Q: The target is a DUF2294 domain-containing protein from Solirubrobacterales, possibly just one domain of it, and the binder is a nanobody.

Target sequence: MSSAQPAAPDRGSPRSAIANAVVRLHAEHYGRGPTRARAHLGDDHVLVVLEDVLTVAERTLVRHGHGDKVKAARESFNDALRGEFVAAVEGIIGRRVRACLCQLHLEPEVAMELFMLEPAA

Starting nanobody, numbered sequentially along the chain: QVQLVETGGGLVQAGGSLRLSCATSGFTLSDKGAGWYRQAPGKERELVASINSLGIARYADSVKGRFTISRDNAKNTISLEMNSLKPDDTAVYYCNIYGLVRRGGDNWGQGTQVTVSS

In silico complex, binder last:
Amino acid sequence: MSSAQPAAPDRGSPRSAIANAVVRLHAEHYGRGPTRARAHLGDDHVLVVLEDVLTVAERTLVRHGHGDKVKAARESFNDALRGEFVAAVEGIIGRRVRACLCQLHLEPEVAMELFMLEPAA
Amino acid sequence: QVQLVETGGGLVQAGGSLRLSCATSGFTLSDKGAGWYRQAPGKERELVASINSLGIARYADSVKGRFTISRDNAKNTISLEMNSLKPDDTAVYYCNIYGLVRRGGDNWGQGTQVTVSS
């Protein structure tokens, strides 16, 4: 609470920068990004909630009963890309991330990425 | 590859000032955050100041008002200006970078010793 300077207007805020970075990483690696992304900053965490996350091909698989395979593939990709998501959040928030938890829900399409932060100074 | 080199430490009397510098190489600093940590003998390493990629700084209560963290992206440096130094500030000071993809290695440098005599 004892920041020396008032926060700048919401342009370029850590919240917006984090949401944008996560959307860009999804688009880069999956060919499209989620259409809604919201970042929530707490004292010890960053939570990013994503909606409309699946590609057309993935939705086709879900409609035909292969949702479990879509979730498994997404989990594998998220594991492979975890370092990049963590790095993006760390650079923007200016704190170390000590754990990253990801979950995907298919119907409705909601994903969350929870970044637990190292204690503040 | 990634390198962090801390300089600027030394012996100084209480009430004095020092400026620490962290020279970085092997990555683009402008989209990274950084922190200065210190470790006194027998104590855990503690964060004293941090700065994010947007230039927003945070400080431990023990150094607030006396220390200033800053960044110079063009020179790939992170600095810590330390004023009104106290004997309790005696420690090895380390910089660290937030936003690097980590692969089993730690990005700590060797640190720089700050000794504040009473």

Where is the site?

A: It covers a target helix around A87 to I93, the following loop from G94 to V97, and the tail ending at A121. Every structure and effect here is a prediction, with no binding measurements behind it.

Q: Step 1 changes the binder's K to T at position 32 and L to K at position 100. What happens?

A: K32 in CDR1 only grazes the target's G91, and L100 in CDR3 brushes its A87 and E90. Predicted binding is much weaker than for the start, with no reliable placement of the nanobody. Such light contacts do not explain the loss.

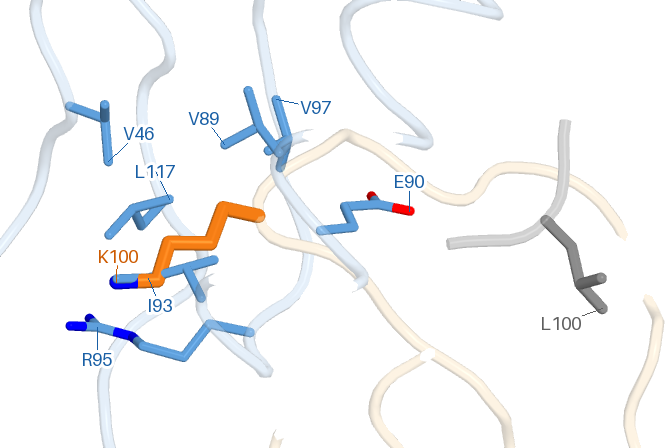
L to K at position 100 near target E90 and I93, with the old side chain gray, the new one orange and target residues blue. Dashes in these pictures mark polar contacts in a single prediction; the discussion ignores those that don't recur across predictions.

Q: Step 2 makes S to V at position 53 and I to K at position 97.

A: S53 in CDR2 hydrogen-bonds to the target's G91 backbone, while I97 hardly reaches the target's R96. This variant is expected to be a much weaker binder, and its pose is uncertain. Valine may suit that polar contact poorly, or lysine may disturb the base of CDR3.

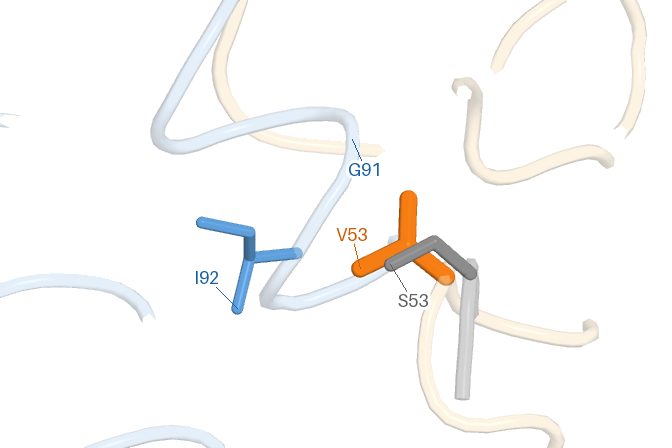
S to V at position 53, beside target G91 and I92.

Q: What about step 3, G to L at position 33 and G to F at position 99?

A: Both glycines lie lightly against the target's G91, and G99 also skims A87 and E90. Predicted binding is far weaker, with no dependable pose. There may be too little room against the helix for large side chains.

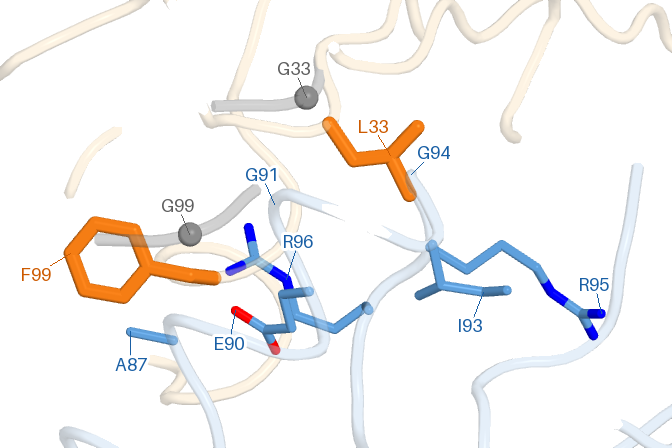
G to F at position 99 and G to L at position 33, with target A87, E90 and G91.

Q: Step 4 combines D to S at position 31, R to L at position 58 and Y to M at position 59.

A: D31 grazes the target's G91, Y59 grazes its A121, and R58 sits near its likewise positive R95. The result is expected to be a far weaker binder that finds no settled position. Removing a possible repulsion is not enough in this combination.

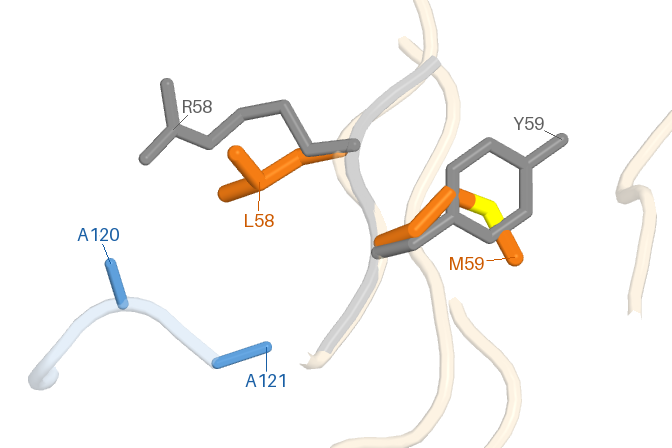
R to L at position 58 and Y to M at position 59, near target A120 and A121.

Q: And step 5, Y to F at position 59 with V to R at position 101?

A: Y59 is marginal at the target's tail, while V101 rests on its G83 and E84. Predicted binding is much weaker, and the pose is unreliable. Another arginine beside the binder's R102 might crowd positive charge near the target's R96.

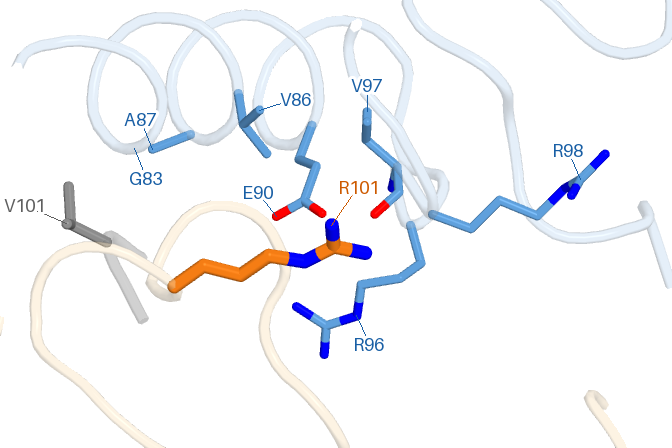
V to R at position 101, with target G83, E90 and R96.

Q: Step 6 brings N to Y at position 52, S to I at position 53 and Y to R at position 98.

A: N52 and S53 hydrogen-bond to the target backbone at I92 and G91 respectively, and Y98 lies across its E90, G94, R95 and R96. A much weaker binder is expected, with no credible pose. Three central contacts change together, and arginine probably fits badly beside two target arginines.

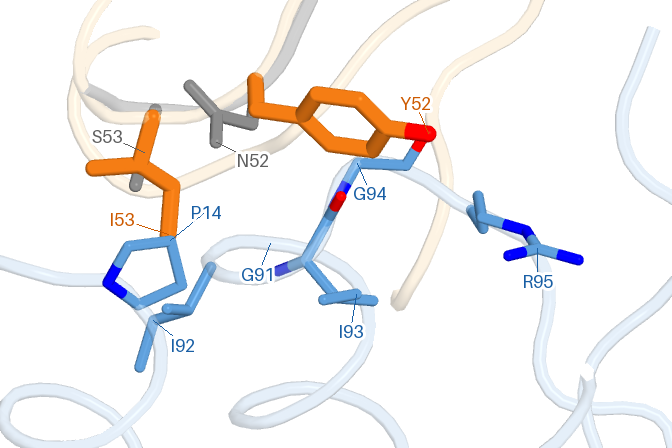
N to Y at position 52 and S to I at position 53, by target G91 and I92.

Q: Step 7 makes S to N at position 53, L to A at position 54 and Y to F at position 98.

A: S53 bonds to the target's G91, L54 leans on its S13 and P14, and Y98 covers its E90 and G94 to R96. Predicted binding is stronger, so this becomes the running best. N53 keeps the bonds and adds packing against G91, F98 covers the same patch without a hydroxyl, and A54 has no lasting contact.

The pose shifts. The binder's S50 and R58 gain hydrogen bonds to the target backbone at G94 and I93, R58 leaves R95, and V101 stops resting on G83 and E84. Better backbone pairing may explain the gain, but no mutation can be credited alone.

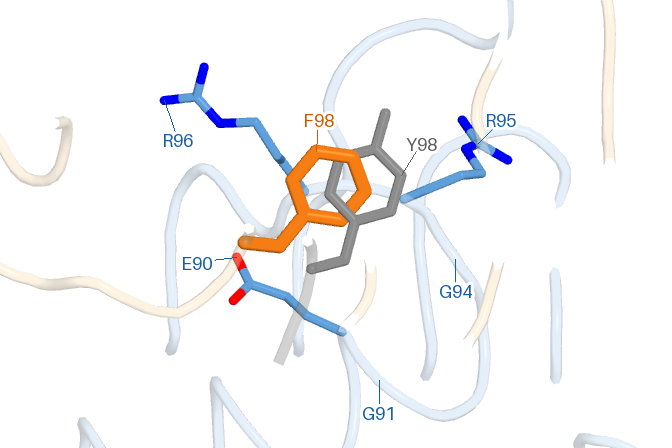
Y to F at position 98, against target E90, G94, R95 and R96.

Q: Step 8 changes R to Y at position 58 and D to N at position 106.

A: In the running best, R58 bonds to the target's I93 backbone and D106 forms a salt bridge with its R96. Predicted binding is far weaker, without a trustworthy pose. Losing either polar link could be responsible.

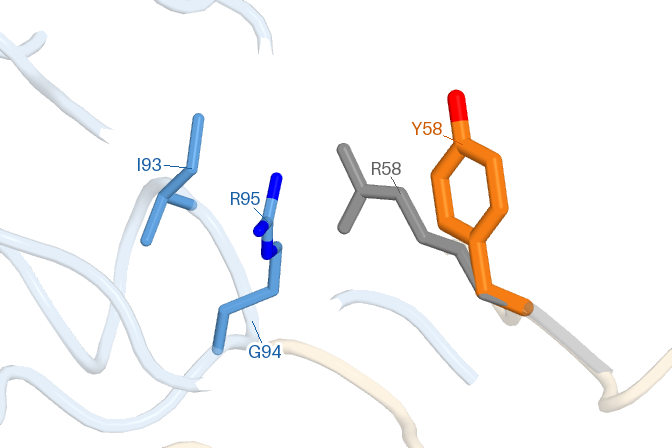
R to Y at position 58, near target I93, G94 and R95.

Q: Step 9 pairs R to Y at position 58 with D to S at position 106.

A: The same backbone bond and salt bridge are at stake. This too is expected to be a much weaker binder with an unresolved pose. Both steps introduce Y58 and remove the charge at 106, so they cannot separate the causes.

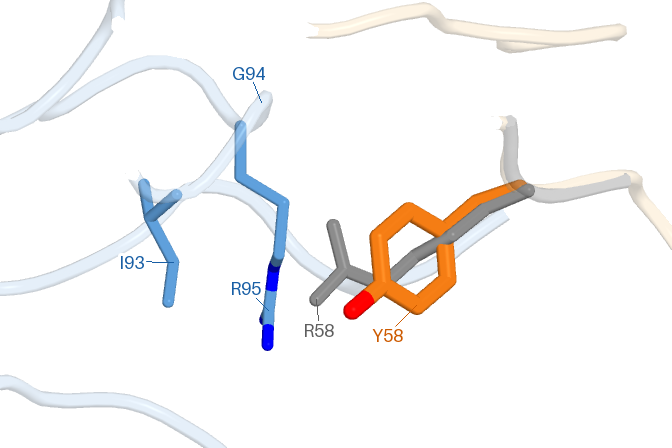
R to Y at position 58, alongside target I93 and R95.

Q: How does step 10 fare, with G to A at position 33 and A to L at position 54?

A: G33 just reaches the target's E90 and G91, and A54 has no regular partner. The variant is expected to be a stronger binder and becomes the running best. A33 nestles against the target's G91 and G94, the restored L54 makes no steady contact, and N53 loses one of its bonds to G91. The methyl group plausibly fills space left by two target glycines, though leucine may also contribute.

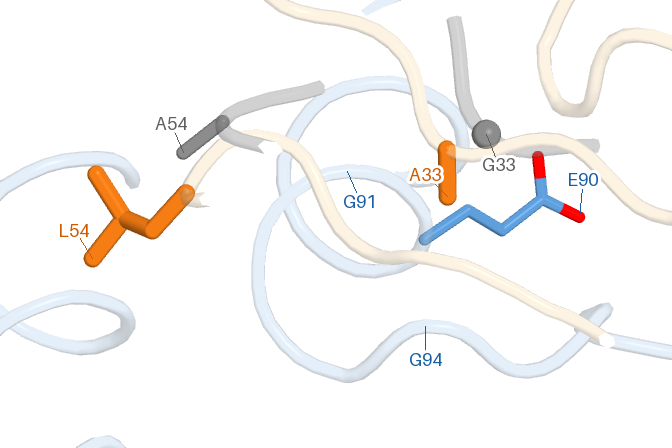
G to A at position 33 and A to L at position 54, with target E90, G91 and G94.

Q: Step 11 makes A to Y at position 33, R to D at position 58 and D to Y at position 106.

A: A33 sits against the target's G91 and G94, R58 bonds to its I93, and D106 pairs with its R96. Predicted binding is much weaker, and no clear pose emerges. Tyrosine probably overfills the space at 33, and both polar partners are replaced as well.

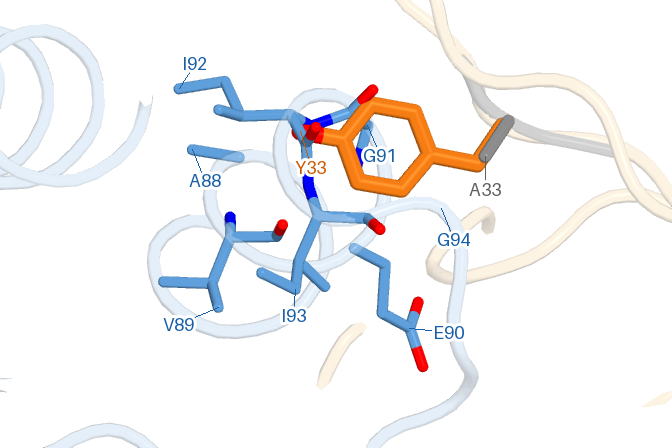
A to Y at position 33, by target G91 and G94.

Q: Step 12 changes Y to D at position 59 and V to N at position 101.

A: Y59 brushes the target's A121, and V101 its G83. Predicted binding is stronger, and both mutations join the running best. D59 still only brushes A121, N101 has no steady partner, and the binder's S50 loses its bond to the target's G94. The contacts do not explain the gain, although polar residues may suit these peripheral positions.

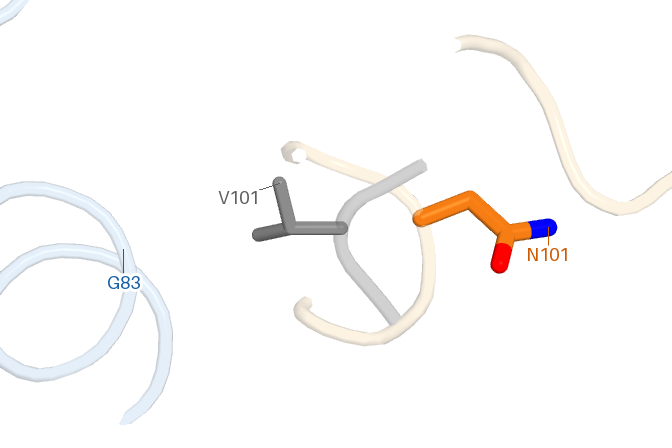
V to N at position 101, near target G83.

Q: What of step 13, S to G at position 50 and G to M at position 99?

A: S50 now lightly touches the target's G94 and A121, while the backbone of G99 hydrogen-bonds to its E90. A far weaker binder is expected, with no firm placement. Like phenylalanine earlier, methionine may block the close approach that glycine allows.

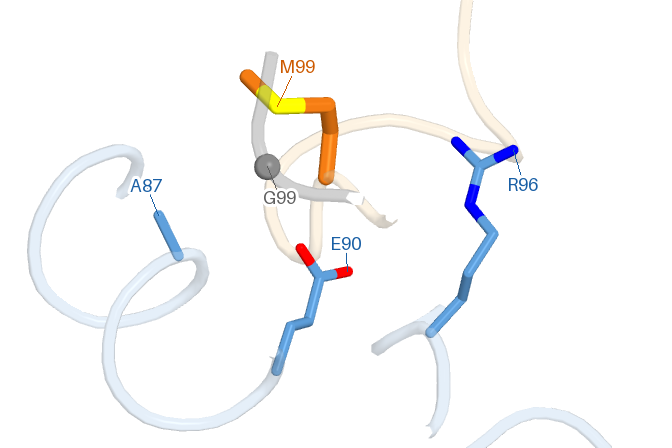
G to M at position 99, with target A87, E90 and R96.

Q: Step 14 makes D to E at position 31 and R to H at position 58.

A: D31 skims the target's G91, and R58 now only skims its A120 and A121. Predicted binding is much weaker, and the pose is in doubt. These faint contacts offer no explanation.

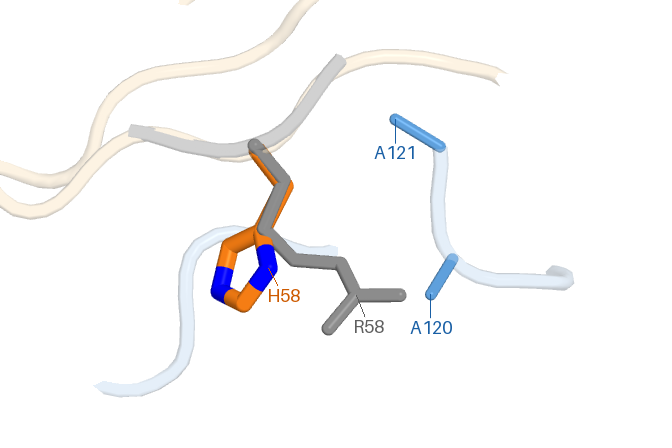
R to H at position 58, near target A120 and A121.

Q: Step 15 combines D to Y at position 31, A to G at position 33 and N to D at position 96.

A: D31 grazes the target's G91, A33 fits against G91 and G94, and the binder's N96 hydrogen-bonds to the target's R96. The variant is expected to be a much weaker binder, lacking a reliable pose. Earlier designs hold a pose with G33, so the other mutations probably contribute, even though aspartate looks like a partner for arginine.

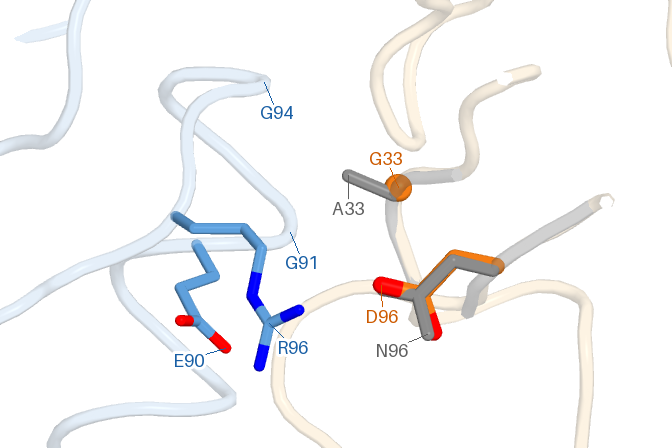
A to G at position 33 and N to D at position 96, with target G91, G94 and R96.

Q: And step 16, S to V at position 50 with D to Y at position 106?

A: S50 lies lightly by the target's G94 and A121, and D106 no longer has a steady contact. Predicted binding is far weaker, with no settled pose. The contacts give no clear cause.

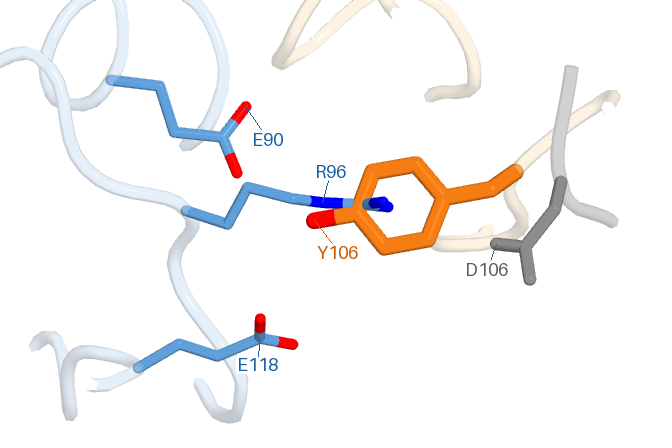
D to Y at position 106, near target R96 and E118.

Q: Step 17 brings K to Q at position 32, S to F at position 50 and N to E at position 96.

A: K32 brushes the target's G91, S50 its G94 and A121, and N96 bonds to its R96. A much weaker binder is expected, and its placement is uncertain. An acid at binder position 96 again accompanies a loss, though phenylalanine could also crowd the target loop.

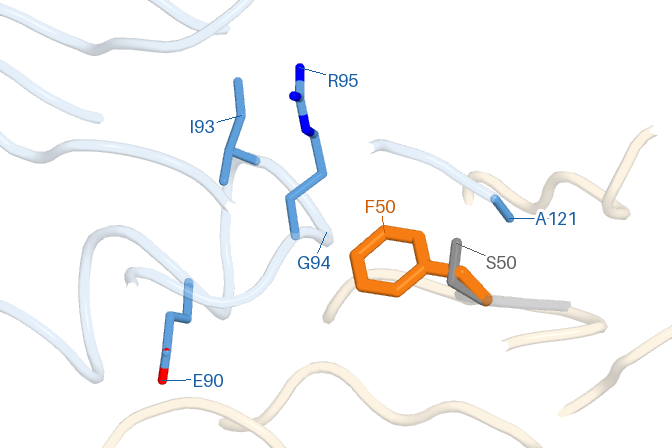
S to F at position 50, by target G94, R95 and A121.

Q: Step 18 changes N to Y at position 53 and F to L at position 98.

A: N53 bonds to and rests against the target's G91, while F98 spans its E90 and G94 to R96. Predicted binding is much weaker. L98 reaches the same residues, but Y53 merely grazes G91 and I92. The binder's N52 and G99 lose their hydrogen bonds, and A33 leaves the target's G94.

The binder's R102 gains packing on the target's R96, and its R103 bonds to the target's D79 backbone. These additions apparently cannot make up for a loosened center.

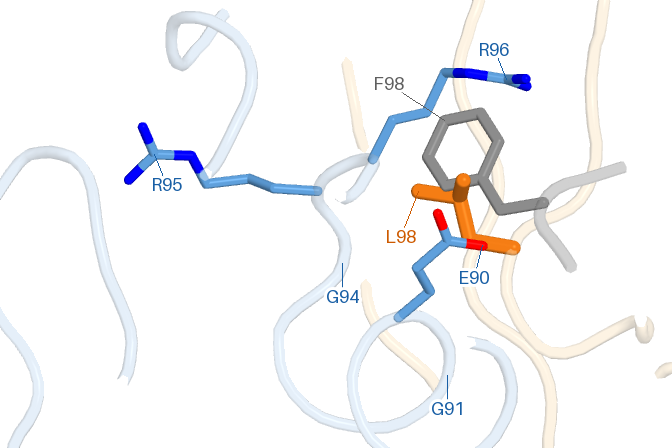
F to L at position 98, against target E90, G94, R95 and R96.

Q: Step 19 makes D to Y at position 59 and D to N at position 106.

A: D59 just touches the target's A121, and D106 has no steady partner. Predicted binding is weaker, so neither mutation is kept. Y59 grazes A121, N106 grazes the target's R96, and the binder's S50 regains its bond to the target's G94. Removing two negative charges may lessen attraction to this arginine-bearing site.

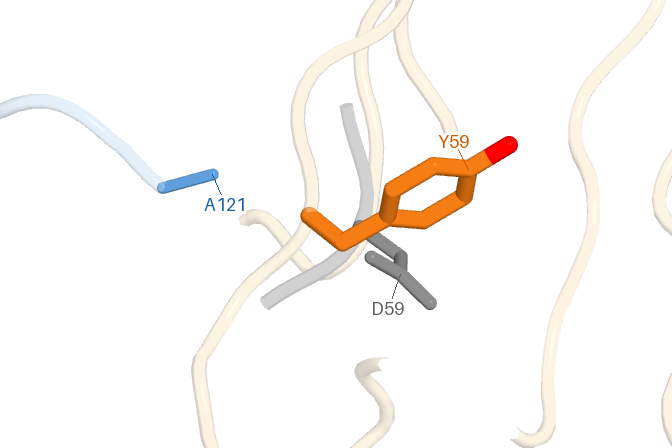
D to Y at position 59, near target A121.

Q: Which design is best overall?

A: The one from step 12, which differs from the start by A33, N53, D59, F98 and N101. It is expected to be a much stronger binder than the start, and its interface is predicted with confidence.

Its sequence: QVQLVETGGGLVQAGGSLRLSCATSGFTLSDKAAGWYRQAPGKERELVASINNLGIARDADSVKGRFTISRDNAKNTISLEMNSLKPDDTAVYYCNIFGLNRRGGDNWGQGTQVTVSS

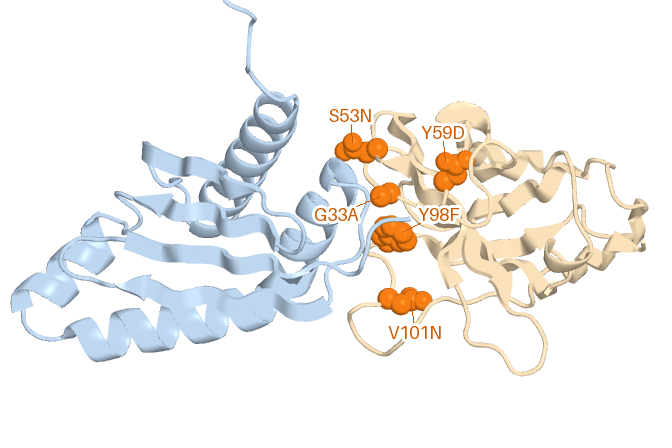
The final complex, with the target pale blue, the binder pale orange and side chains that differ from the start as orange spheres.

Q: What does this target want from a binder?

A: The predictions favor a close fit to the end of its helix and the adjoining loop. The binder's N52 and N53 hydrogen-bond to the target backbone at I92 and G91, and small A33 fits against G91 and G94. Aromatic F98 covers the target's E90 and G94 to R96. The target's E90 also takes a backbone hydrogen bond from G99 and a salt bridge from R102, although R102 lies near the target's positive R96. The binder's neutral N96 bonds to that arginine, and framework L47 rests on the target's A121.

The predictions disfavor bulk at binder positions 33 and 99, hydrophobic or aromatic residues at 53, acids at 96, and replacing S50, R58 or D106. Every step changes several residues together, so these preferences remain inferences from combinations.